Biochemist: The target is a bacterial protein of the antibiotic biosynthesis monooxygenase family, with this sequence: MFIAVYEFDVKEGRESAFRAAWVEVTEAIYAQCGSLGSRLHSTNRPNIFVGYAQWPSRAQWEKDHVLLGEGYERARATMRDCLVSSKTIHELEVCDDYLQSEAAER

The starting binder is a nanobody: QVKLEESGGGLVQAGGSLRLSCAASGRTSGIESMGWFRQTPGKERELVAAIFLASGSTHYADSVKGRFTISRDNAKSTVYLQMNSLKPEDTAVYYCAADVGPPYDDYWGPGTQVTVSS

In silico complex, binder last:
Amino acid sequence: MFIAVYEFDVKEGRESAFRAAWVEVTEAIYAQCGSLGSRLHSTNRPNIFVGYAQWPSRAQWEKDHVLLGEGYERARATMRDCLVSSKTIHELEVCDDYLQSEAAER
Amino acid sequence: QVKLEESGGGLVQAGGSLRLSCAASGRTSGIESMGWFRQTPGKERELVAAIFLASGSTHYADSVKGRFTISRDNAKSTVYLQMNSLKPEDTAVYYCAADVGPPYDDYWGPGTQVTVSS
Repeated sequence: MFIAVYEFDVKEGRESAFRAAWVEVTEAIYAQCGSLGSRLHSTNRPNIFVGYAQWPSRAQWEKDHVLLGEGYERARATMRDCLVSSKTIHELEVCDDYLQSEAAER
Repeated sequence: QVKLEESGGGLVQAGGSLRLSCAASGRTSGIESMGWFRQTPGKERELVAAIFLASGSTHYADSVKGRFTISRDNAKSTVYLQMNSLKPEDTAVYYCAADVGPPYDDYWGPGTQVTVSS
């Protein structure tokens, strides 16, 4: 399993718009690109968010994905407009996995 | 992994026109959208225009609608910004930008100065 970690530097005052746009973008990626899902994290640095994305493989993540849909395109443009910058900061392969299921599944 | 080069900036009189070009090189097949941002001293970069390369869908800042037109030449990995009816308030450094999805890496050109004199 491959993990991509993203750092988002969000414009001051745009944090809520960024988060809403990120959700729409992430849902489209999950629906169209074969992603296993993502999380967005606040950090102890002002205006810095960290995204965590799971993928079946690096090869699936590296594909030249072409996402379609006016809703996606609007959300992606909004997400971009909220950002000072964004960057992939880590590319990881899971070697040992000890994450636990939610208590409702135990 | 993507390099962007702007051209076409310069000095122009109010009411004049300029055409900016931005050529992308490197891994261009993964580029989802390209566009133009502008920045004046002491302010954050603001979106001017963007185009999604697959669909051709465009997005413009309200301040430039009807005056600026973004277009693409996918065969050359190039986008153009036609700037008509230029005003002194359009004076800025114009940056080309490219977005790659789902990696959210953004790529920026070095910028080109546009100066509109009255």

Where does it sit?

Structural biologist: Its CDR1, CDR2 and part of its framework meet a helical stretch of the target carrying Tyr72, Glu73, Arg76 and Arg80, while CDR3 reaches between helices and strands. Numbering is sequential along each chain, not an antibody scheme. Every structure and binding outcome here is computed rather than measured.

Biochemist: The starting design is the current lead. Tighter or looser binding after F52I?

Structural biologist: Much looser, by prediction. Phe52 in CDR2 rests against the target's Glu73 and Arg76, and with isoleucine no reliable binding arrangement emerges. A flat ring probably covers those long side chains better than a branched group.

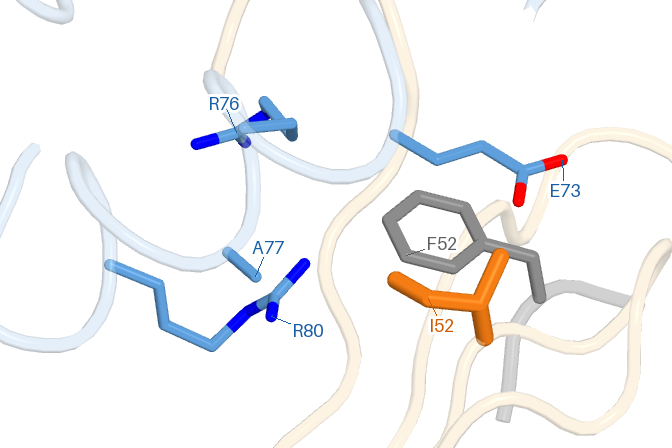
F52I near Glu73, Arg76, Ala77 and Arg80, with the old side chain gray, the new one orange and target residues blue. Dashes in these pictures mark polar contacts in a single prediction; the discussion ignores those that don't recur across predictions.

Biochemist: Rank S55A/D106H against the current lead.

Structural biologist: The lead is predicted to bind more strongly. Ala55 in CDR2 lacks serine's hydrogen bond to the target's Glu73, and His106 in CDR3 touches the target's Arg80 without aspartate's salt bridge. Either loss could matter.

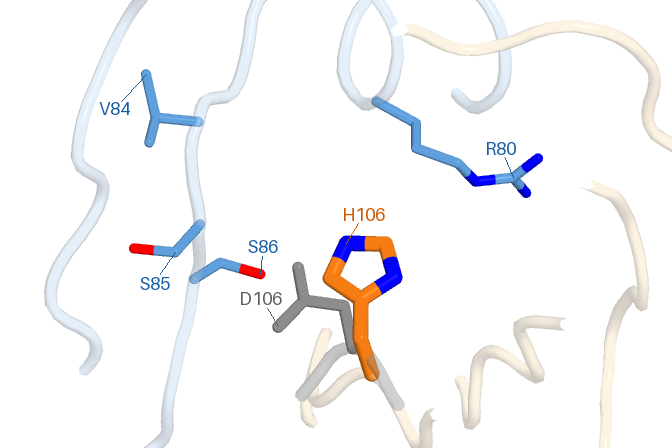
D106H beside the target's Arg80, Ser85 and Ser86.

Biochemist: True or false: F52N/G101S changes binding very little.

Structural biologist: False; predicted binding deteriorates. Ser101 in CDR3 adds a hydrogen bond to the target's Tyr72, but Asn52 only grazes Glu73, leaving the ring's packing unreplaced.

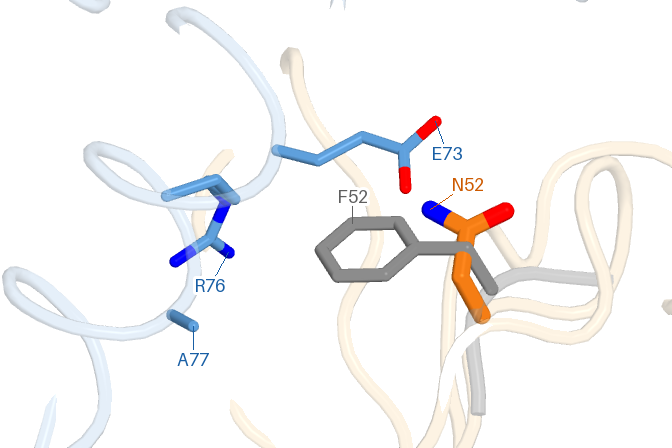
F52N beside the target's Glu73 and Arg76.

Biochemist: Tighter or looser with F52R?

Structural biologist: Far looser in the prediction, with no dependable placement of the binder. Arginine might pair with the target's Glu73, but it removes the ring and brings positive charge near Arg76.

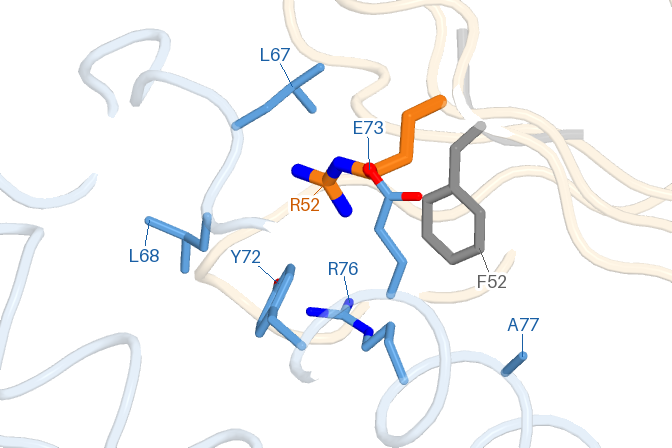
F52R near the target's Tyr72, Glu73 and Arg76.

Biochemist: Which binds more strongly, F52E/D106I or the current lead?

Structural biologist: The lead, by a wide computed margin. Both the ring and the acid that pairs with the target's Arg80 are gone. The complex is too uncertain to read new contacts from.

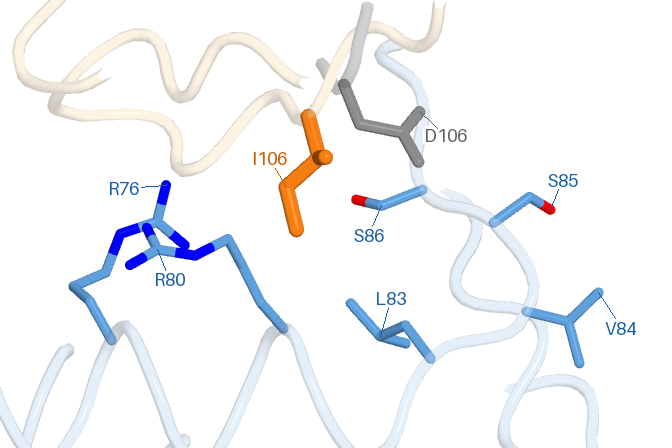
D106I near the target's Arg80, Leu83 and Ser86.

Biochemist: True or false: D106W makes little difference.

Structural biologist: False; modelled binding weakens. Tryptophan lies against the target's Arg80 and Leu83, but the salt bridge goes, and the binder's Trp108 loses contact with Arg80. Bulk seems a poor replacement for the acid.

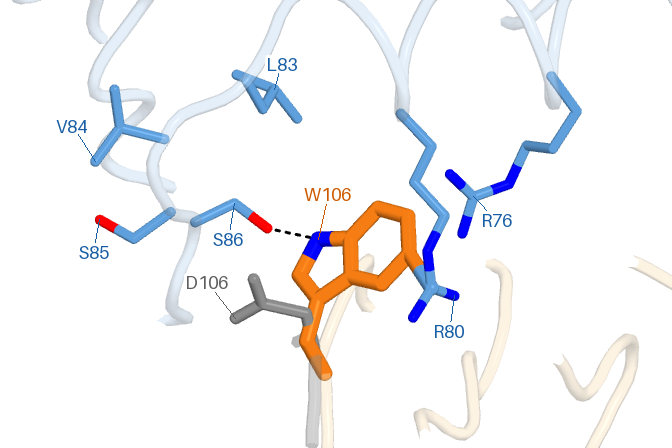
D106W beside the target's Arg80 and Leu83.

Biochemist: Tighter or looser after F52I/D99E?

Structural biologist: Predicted much looser, without a credible complex. Asp99 in CDR3 forms salt bridges with the target's Arg76 and Arg80. Since F52I alone is similarly damaging, this says little about lengthening that acid.

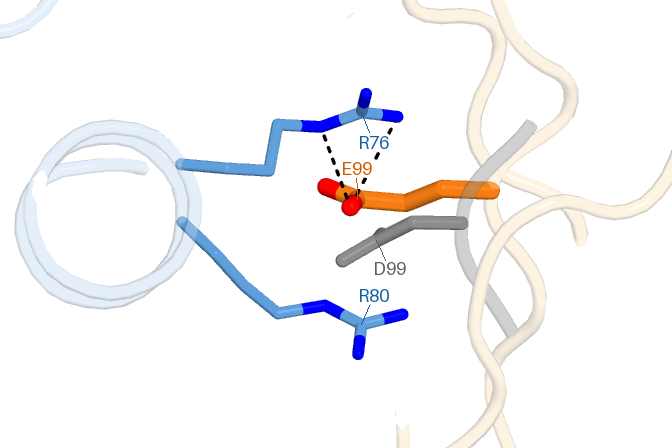
D99E near the target's Arg76 and Arg80.

Biochemist: Rank Y104F/D106E against the current lead.

Structural biologist: The variant appears stronger in the prediction and becomes the current lead. Phe104 in CDR3 keeps tyrosine's contacts in a target pocket of Tyr6, Phe8, Val25, Ile29 and Met79, whose largely nonpolar lining may have no use for a hydroxyl. The longer Glu106 retains the Arg80 salt bridge and also reaches the target's Ser85 and the backbone of Ser86. The trial doesn't separate their contributions.

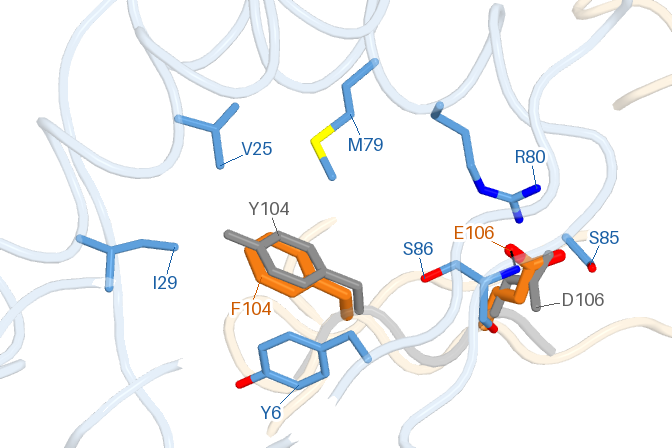
Y104F/D106E among the target's Tyr6, Val25, Ile29, Met79, Arg80 and Ser86.

Biochemist: True or false: S55G/F104L leaves binding much as it is.

Structural biologist: False; computed binding declines. Gly55 still hydrogen-bonds to the target's Glu73, through its backbone, but Leu104 loses the pocket contacts and touches only Ser86. Leucine may be too small here.

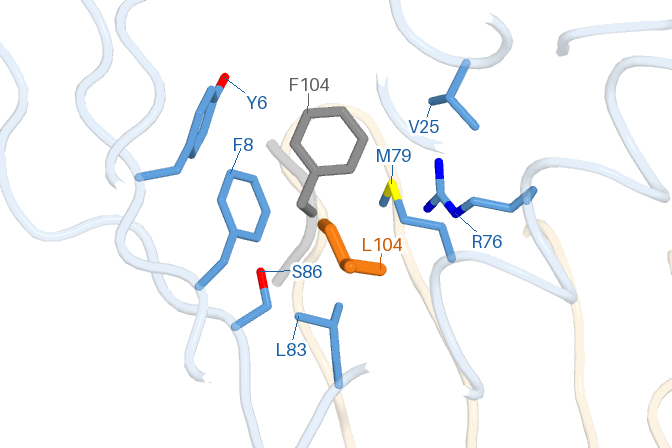
F104L near the target's Tyr6, Phe8, Met79 and Ser86.

Biochemist: Tighter or looser after R27D/S29K?

Structural biologist: Neither, really, as modelled, so the lead stays. In CDR1, Arg27 bonds to the target's Glu62 backbone and Asp64, and Ser29 to Asp64. Neither replacement holds a lasting contact, which suggests these polar links are dispensable.

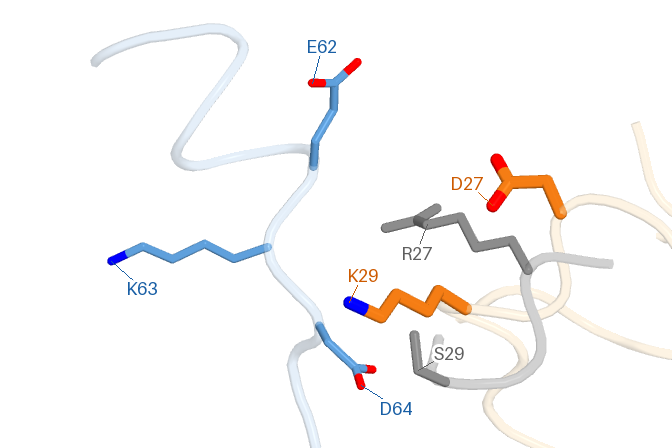
R27D/S29K near the target's Glu62, Lys63 and Asp64.

Biochemist: How does P103R rank against the current lead?

Structural biologist: The variant is predicted to be far stronger and takes over as the lead. Pro103 in CDR3 touches the target's Trp61 and bonds through its backbone to Thr88. Arginine gives up that bond but lies along both Trp61 and Glu62, while the binder's Phe104 gains contact with Arg76. A long cation plausibly suits this aromatic and acidic patch, and removing proline may let the loop settle.

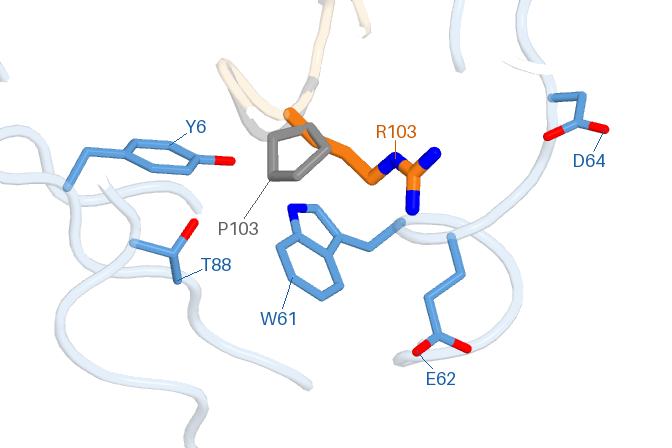
P103R beside the target's Trp61, Glu62 and Asp64.

Biochemist: True or false: F104D barely affects binding.

Structural biologist: False; predicted binding worsens. Aspartate gains salt bridges to the target's Arg76 and Arg80, but of the pocket lining it touches only Tyr6. Charge pairing apparently cannot repay the lost burial.

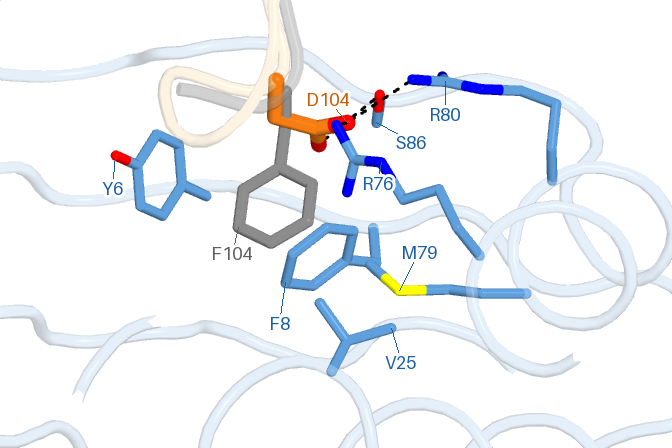
F104D near the target's Tyr6, Arg76 and Arg80.

Biochemist: Tighter or looser with R103L/E106L?

Structural biologist: Much looser, the prediction says. Leu103 leaves the target's Trp61 and Glu62 for the pocket around Phe8, Val25 and Met79, suggesting a rearranged loop. Leu106 touches Arg80 and Leu83 but cannot form a salt bridge. New hydrophobic contacts need not mean a better fit.

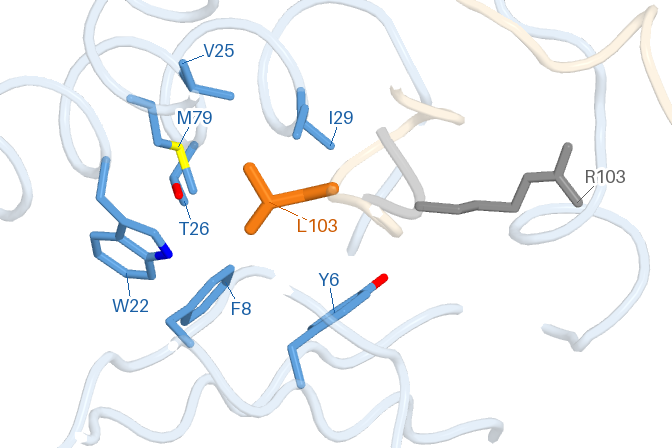
R103L among the target's Phe8, Trp22, Val25, Ile29 and Met79.

Biochemist: Rank F52Y/S55L against the current lead.

Structural biologist: The lead is expected to bind more strongly. Tyr52 keeps the ring's packing and adds a hydrogen bond to the target's Ala77 backbone. Leu55 swaps serine's bond to Glu73 for a backbone one and touches Gly69 and Glu70. These contacts don't explain the decline.

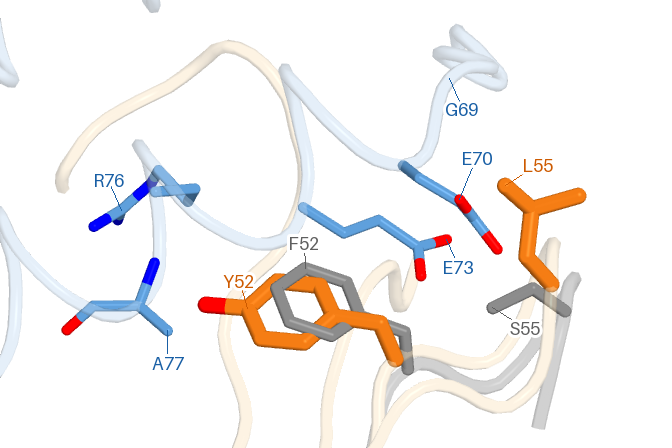
F52Y/S55L beside the target's Glu70, Glu73, Arg76 and Ala77.

Biochemist: True or false: P102A changes binding very little.

Structural biologist: True, as computed, and the lead is unchanged. Pro102 in CDR3 touches the target's Ile29, Cys33, His65 and Leu67, while alanine keeps only His65. That packing seems to contribute little.

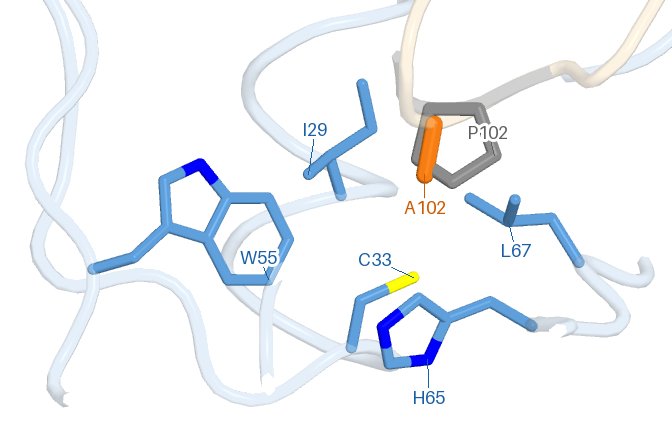
P102A near the target's Ile29, Cys33, His65 and Leu67.

Biochemist: Tighter or looser after E32D/S57N?

Structural biologist: Tighter by prediction, making this the current lead. Asp32 in CDR1 keeps the hydrogen bond to the target's Tyr72 but loses glutamate's packing there and its salt bridge to Arg76. Asn57 in CDR2 keeps serine's bond to Glu73 and also rests against it. Elsewhere, the binder's Gly101 backbone bonds to Arg76, and Glu106 loses its Arg80 salt bridge. The gain may reflect an overall resettling, and neither substitution can be credited alone.

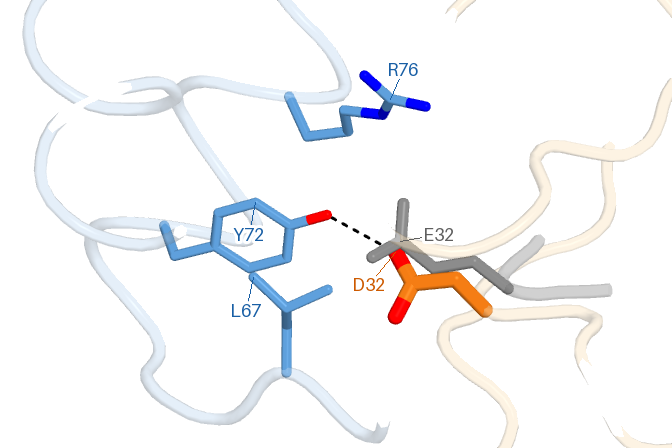
E32D near the target's Leu67, Tyr72 and Arg76.

Biochemist: Which is stronger, S55A/F104Q or the current lead?

Structural biologist: The lead, in the modelling. Ala55 gives up the hydrogen bond to the target's Glu73. Gln104 still reaches Tyr6 and Phe8 but not Val25, Ile29 or Met79, consistent with a pocket that prefers a nonpolar ring.

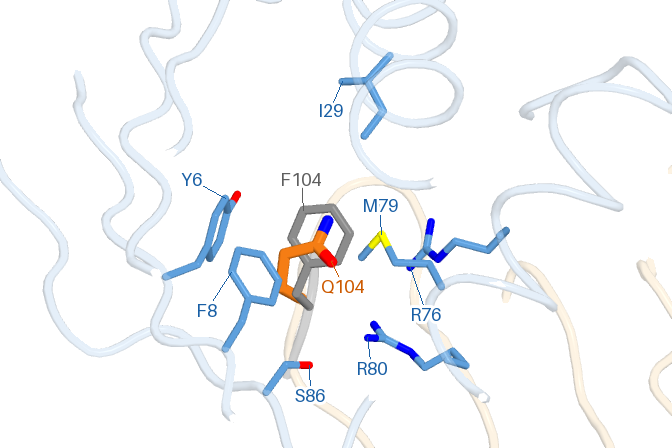
F104Q near the target's Tyr6, Phe8, Ile29 and Met79.

Biochemist: True or false: F52R/D105E has little effect.

Structural biologist: False; predicted binding deteriorates sharply. Arg52 leaves the target's Arg76 and turns toward Tyr72 and the Leu67 backbone. Glu105 in CDR3 loses aspartate's hydrogen bonds to Thr88. F52R is already costly alone in the starting design, so the share due to D105E is unclear.

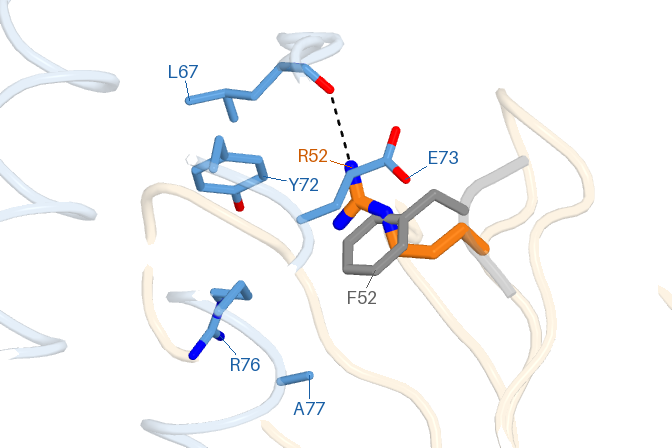
F52R beside the target's Leu67, Tyr72 and Glu73.

Biochemist: Which design comes out best overall?

Structural biologist: The one carrying E32D/S57N/P103R/Y104F/D106E, predicted to bind far better than the start, with a confidently modelled interface: QVKLEESGGGLVQAGGSLRLSCAASGRTSGIDSMGWFRQTPGKERELVAAIFLASGNTHYADSVKGRFTISRDNAKSTVYLQMNSLKPEDTAVYYCAADVGPRFDEYWGPGTQVTVSS

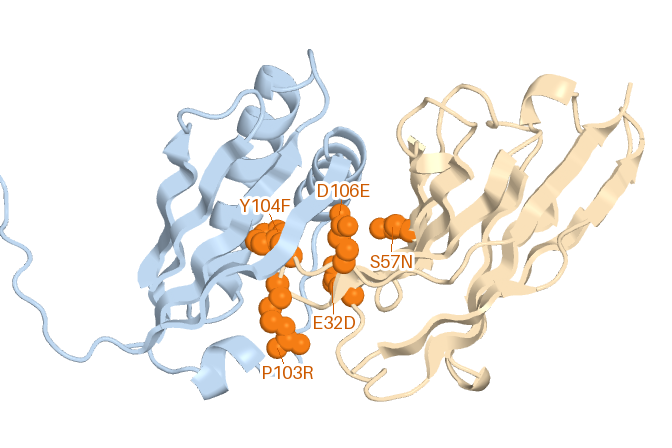
The whole final complex, with the target pale blue, the binder pale orange and side chains that differ from the start as orange spheres.

Biochemist: So what does this target want from a binder?

Structural biologist: The predictions favor phenylalanine at binder position 52, against the target's Glu73 and Arg76, an aromatic ring at 104 in the hydrophobic pocket, and arginine at 103 along Trp61 and Glu62. They lean toward an acid at 106, though its salt bridge is not essential, and small polar residues at 55 and 57 facing Glu73. Aspartate serves at 32, 99 and 105 in the best design, but none is tested alone. The binder's 27, 29 and 102 look tolerant. The predictions argue against losing either ring, putting polar side chains in the pocket, or replacing the charges at 103 and 106 with hydrophobic bulk.